Designing a minibinder against an archaeal 4VR domain protein

The target was a 4-vinyl reductase (4VR) domain-containing protein from a Thermoplasmata archaeon, and the sequence used may be just one domain of it. The site ran across several beta strands and the neighbouring helices and loops, mixing nonpolar side chains with charged ones.

Target sequence: MSKSNEIPFVALPVDIFTAMRDILGEYDLSDKEEEFFETLGVRCGRAVVKRTGFTWESDEQLADALVSLWAEVGIGRLTAKDVDKCGVAAEVTDTIESLALGNVGEPSCHFTRGYITGVVSELSSREHMTVEDQCVCEGHPKCVFTVIPL

Starting binder, 73 residues: RRPLSERQQRFAEQPLDRLRELGVDDIVDIQAQERLGKIAFRFADSDGNAYIFIVDDDGDIEDFFVRPNAFNQ

The structures and effects described here came from a prediction model rather than experiment, and may not reflect real binding. Each mutant was built from the template, meaning the best design up to that point. Mutations always refer to the binder.

1. Under R1->V/F71->M, interaction with the target was predicted to be essentially unaffected. Both positions lay in binder loops. R1 had rested against target P107, and valine made no lasting contact. The F71 ring had covered target K81, A89 and E91, whereas methionine only grazed target P141. Neither original contact appeared essential in this starting design, which remained the template.

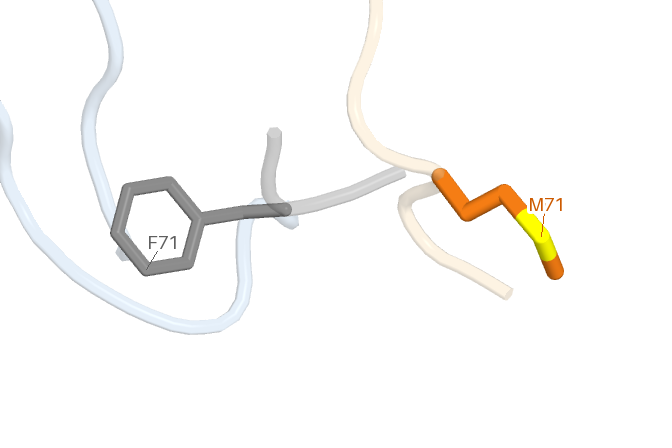
F71->M, with the old binder overlaid on the new pose and no target residue near enough to draw; close-ups show old side chains in gray, new ones in orange and target residues in blue. Only one of the repeated predictions is pictured each time, with dashes for its possible hydrogen bonds; the text follows the consensus of the predictions, so the two can differ.

2. The Q31->A/F71->L mutant was modelled as neither a stronger nor a weaker binder than the template. Q31, in the binder's first strand, had only brushed target E132, so alanine had little to lose. Leucine at 71 gave up the ring's contacts without forming steady ones of its own, again at no evident cost. Neither mutation was kept.

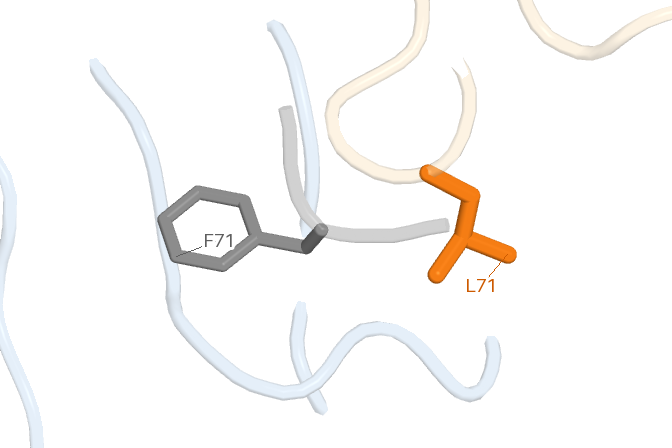
Q31->A/F71->L seen at position 71, with the old binder overlaid on the new pose and no target residue near enough to draw.

3. Under Q33->Y/R42->S, predicted binding was better. Q33, in the first strand, had hydrogen-bonded to target R113 and the backbone of target T130. Tyrosine instead lay against target R113 and V131, a plausible fit because an aromatic face suits both arginine and nonpolar side chains. In the second strand, R42 had formed a salt bridge with target D133; the shorter serine hydrogen-bonded to that aspartate and touched target V131. The credit could not be divided between the mutations, and both entered the template.

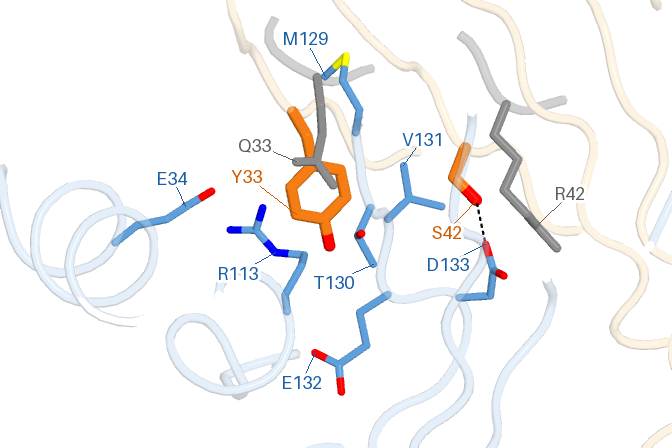
Q33->Y/R42->S, with target residues including R113, T130, V131 and D133.

4. With N72->Q, the model predicted no real change in the interaction. This loop residue near the binder's C-terminus had skimmed target Q134, and the longer amide also reached target H140 and P141, but just as lightly. Binder F65 picked up a contact with target V83. These additions apparently mattered little, and the template kept N72.

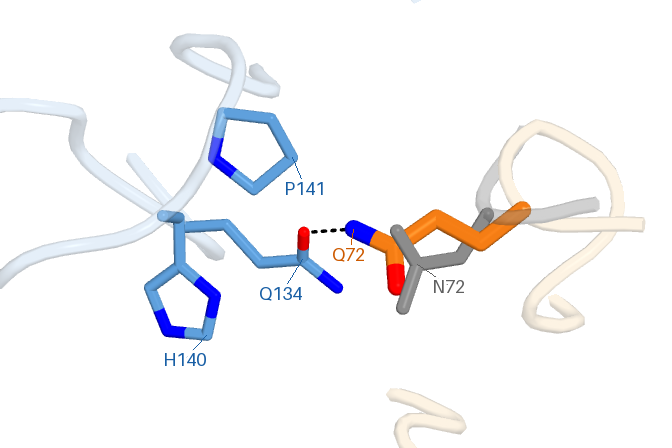
N72->Q, with target Q134, H140 and P141.

5. The Y33->F mutant was expected to bind about as well as the template. Phenylalanine sat against target R113 and V131 just as tyrosine had. Since the two differ only by a hydroxyl group, the comparison suggested that the ring was the useful part at this stage. Tyrosine stayed.

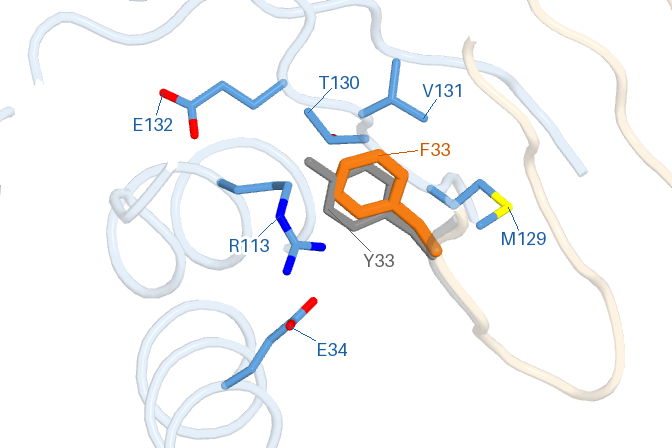
Y33->F, with target residues including R113 and V131.

6. Under Y33->R, computed binding was worse. Arginine still touched target R113 and V131, reached target M129 and formed a salt bridge with target E34. However, it replaced the ring with a positive charge right beside target R113. Repulsion and the loss of the flat aromatic surface probably outweighed the new ion pair, and the mutation was discarded.

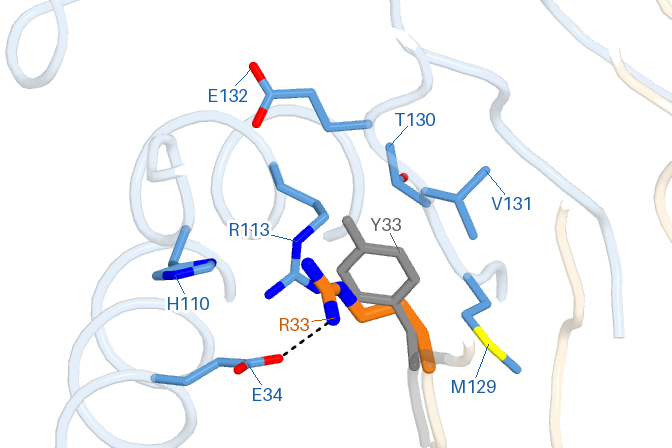
Y33->R, with target residues including E34, R113, M129 and V131.

7. With F41->L, interaction with the target was predicted to be favoured. Neither side chain at this second-strand position made lasting contact with the target. Elsewhere, binder K38 came to rest on target L150, while binder S42 lost its hydrogen bond and binder R67 its salt bridge to target D133. These contacts did not explain the gain, though a change in the binder's own packing might have contributed. L41 joined the template.

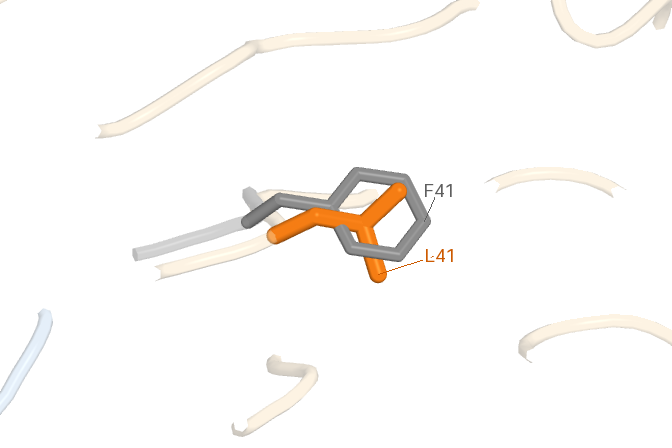
F41->L, with no target residue near enough to draw.

8. The Y33->I mutant was modelled as much the weaker binder. In this template, tyrosine lay against target R113 and V131 and hydrogen-bonded to the backbone of target E132. Isoleucine touched only target M129. Other contacts shifted too: binder I52 moved from target V131 to I148, and binder D63 lost its salt bridge with target K85. Together with the phenylalanine and arginine results, this suggested that position 33 needed an aromatic ring, not merely a hydrophobic side chain. Y33 was retained.

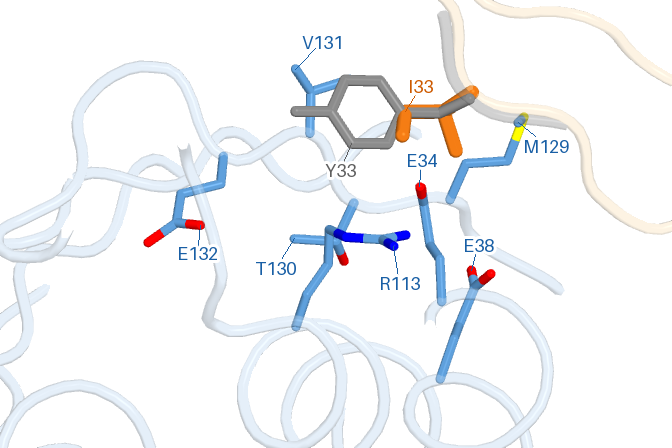
Y33->I, with target residues including R113, M129, V131 and E132.

9. Under R67->D, predicted binding was worse. R67, in the binder's fourth strand, had lain along target V83 and T146 and hydrogen-bonded to the latter. Aspartate kept a hydrogen bond to that threonine but lost the packing, and it set a negative charge near target D133. Both changes were plausible penalties, which a restored hydrogen bond from binder S42 to target D133 did not offset. The template kept arginine.

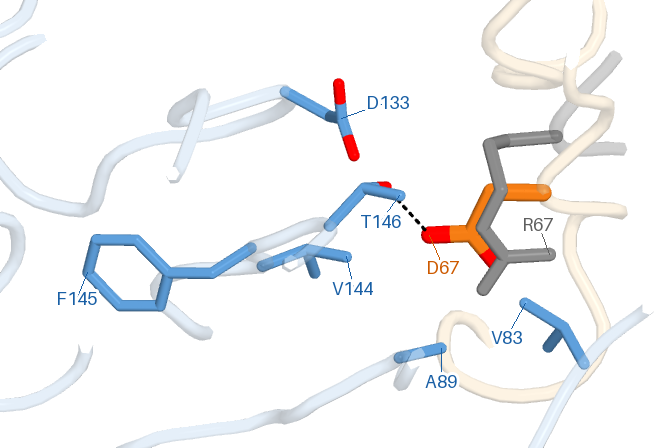
R67->D, with target residues including V83, D133 and T146.

10. With L36->Q, the interaction was predicted to be disfavoured. L36, in the loop between the binder's first two strands, had nestled against target E127 and L150. Glutamine stayed beside the glutamate and hydrogen-bonded to it, but no longer touched the leucine. Elsewhere, binder R67 regained its salt bridge to target D133, and binder F71 slipped off target E91. The nonpolar contact was probably worth more than the new hydrogen bond, and L36 stayed.

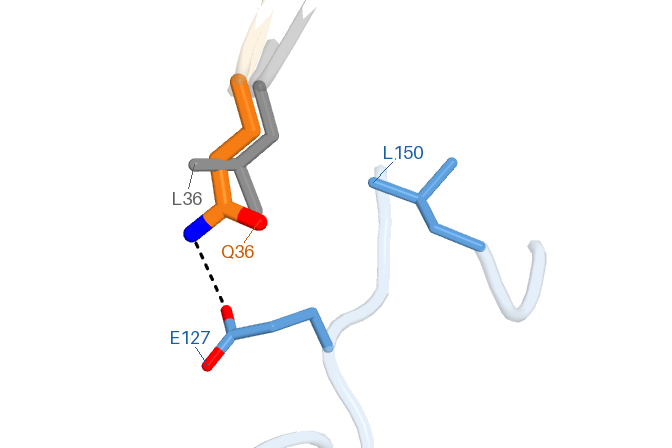
L36->Q, with target E127 and L150.

11. The A70->N mutant was computed to be by far the stronger binder. Neither residue at this loop position held a steady contact with the target. Binder Y33 gained packing against target E132 and binder S42 against target V131, while binder R2 drew near the like-charged target R113. Binder R67 lost its packing with target T146, and binder N69 its hydrogen bond to target Q134. These changes did not readily explain so large a gain. Asparagine can adopt backbone angles that suit turns, so it may have helped shape the loop holding binder F71. N70 was carried forward.

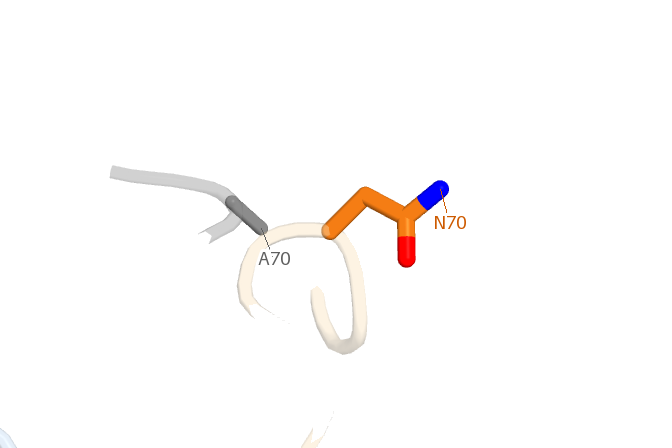
A70->N, with no target residue near enough to draw.

12. Under A40->E/F71->Y, predicted binding was much worse. A40, in the second strand, had sat against target M129, and glutamate extended to target V131 as well, bringing a charge onto a nonpolar patch. F71 by now covered target K81, A89, A90, E91 and V144. Tyrosine hydrogen-bonded to target E91 and touched V83 but left A90 and V144, and binder N72 lost its hydrogen bond to target T79. This mutant alone could not show which mutation was responsible, and neither was kept.

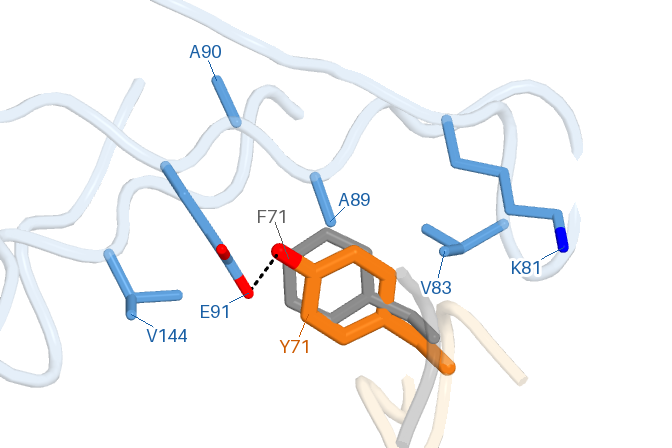
A40->E/F71->Y seen at position 71, with target K81, V83, A89, A90, E91 and V144.

13. With A40->E alone, the interaction was predicted to be strongly disfavoured. Where alanine had touched only target M129, glutamate lay against M129, T130 and V131 without forming a salt bridge. Crowding and the cost of stripping water from a carboxylate were likely causes. This mutation was enough to account for the previous result, leaving the effect of tyrosine at 71 unresolved. A40 stayed.

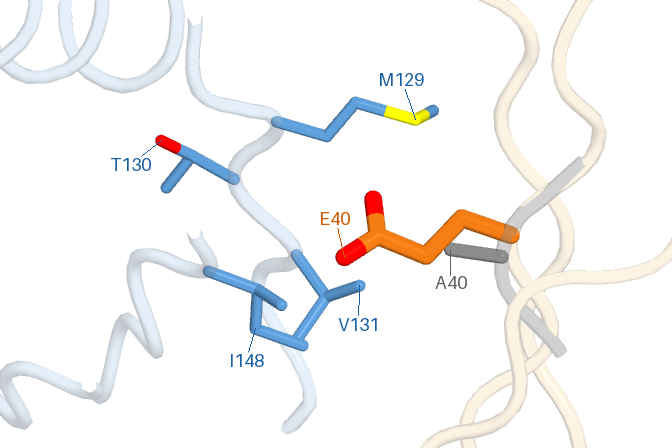
A40->E, with target M129, T130, V131 and I148.

14. The F71->Q mutant was modelled as a far weaker binder. Glutamine kept none of the ring's contacts with the target patch around A89 and V144, and binder V66 lost its backbone hydrogen bond to target D84. Methionine and leucine had been tolerated here, but in the starting design and alongside other mutations. The ring may have mattered more once it covered a wider patch, or a polar side chain may have suited that surface less than any nonpolar one. F71 was retained.

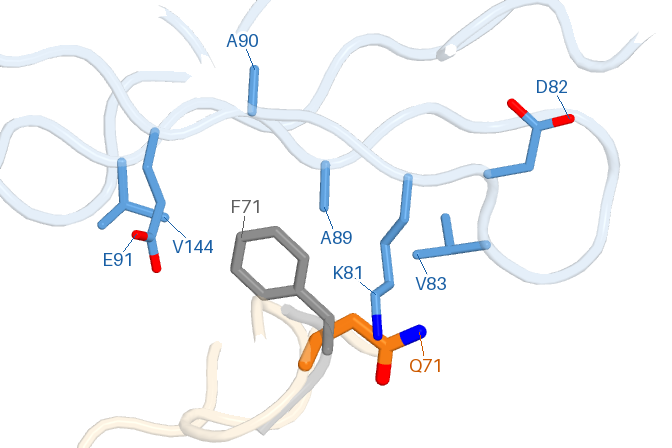
F71->Q, with target residues including K81, A89, E91 and V144.

15. Under R67->F, computed binding was much worse. In this template, arginine lay against target A89 and V144 and formed a salt bridge with target D133. Phenylalanine made broad contact with target V83, G87, A89, T146 and I148, but could not pair with the aspartate, and the backbone hydrogen bond from neighbouring binder V66 to target D84 disappeared. With aspartate also costly, the position seemed to prefer a long, flexible, positive side chain. R67 stayed.

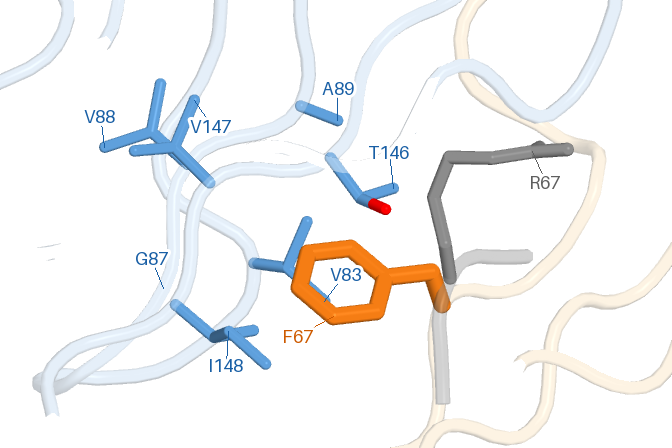
R67->F, with target residues including V83, A89, T146 and I148.

16. With D63->E, interaction with the target was predicted to be disfavoured. D63, in the fourth strand, had formed a salt bridge with target K85. Glutamate carried the same charge but made no lasting contact, and binder I52 came away from target I148. One extra methylene apparently spoiled the geometry of the ion pair. The template kept aspartate.

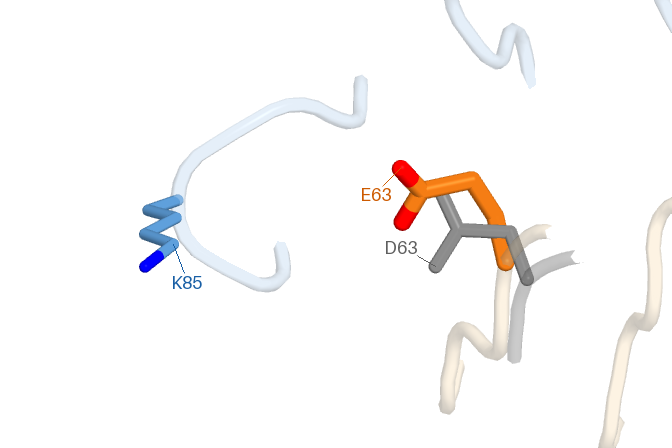
D63->E, with target K85.

17. The A40->W mutant was expected to bind far more weakly than the template. Tryptophan kept alanine's contact with target M129 and added I148 and L150. Nearby, binder R35 gained a salt bridge with target E38, while binder Y33 lost its packing against target E132 and touched M129. Since a charged and an aromatic replacement had both been very costly, size was the likeliest shared problem: a larger side chain may have kept the binder from seating closely. The mutation was dropped.

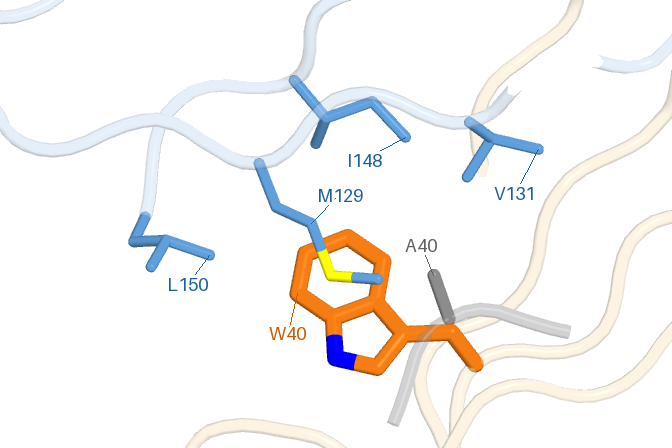
A40->W, with target M129, V131, I148 and L150.

The best design overall was mutant 11, which carried Q33->Y/F41->L/R42->S/A70->N. Its predicted binding was far better than that of the starting design, and its interface was modelled with confidence.

Final binder: RRPLSERQQRFAEQPLDRLRELGVDDIVDIQAYERLGKIALSFADSDGNAYIFIVDDDGDIEDFFVRPNNFNQ

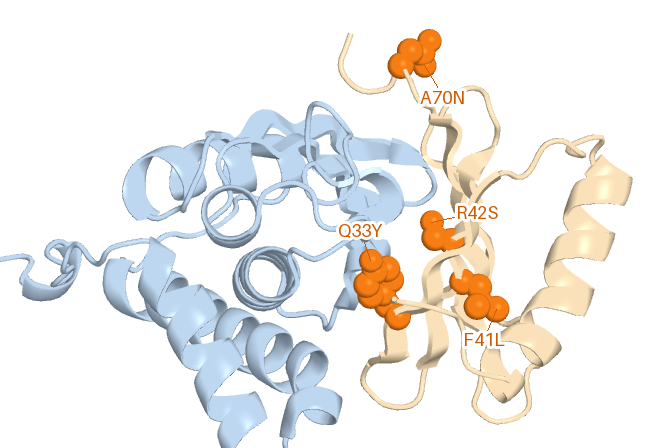
The whole final complex, with the target in pale blue, the binder in pale orange and side chains that differ from the start as orange spheres.

For this target, the predictions favoured an aromatic ring at binder position 33 against target R113 and V131, a small residue at 40 against target M129, and leucine at 36 against target L150. Along the fourth strand, they favoured aspartate at 63 for target K85 and arginine at 67 near target D133, with phenylalanine in the following loop at 71, over target A89 and V144. Binder I52, I54 and F65 also gathered around target I148, and the backbones of binder F64 and V66 hydrogen-bonded to target K85 and D84, though none of these positions was mutated. Leucine at 41 and asparagine at 70 helped without steady target contact, whereas serine at 42 was never tested alone.

The predictions argued against bulk or negative charge at 40, arginine or isoleucine at 33, glutamine at 36 or 71, aspartate or phenylalanine at 67, and a longer acid at 63. Side chains that touched more of the target often fared worse in the model than those whose size and charge fitted their place.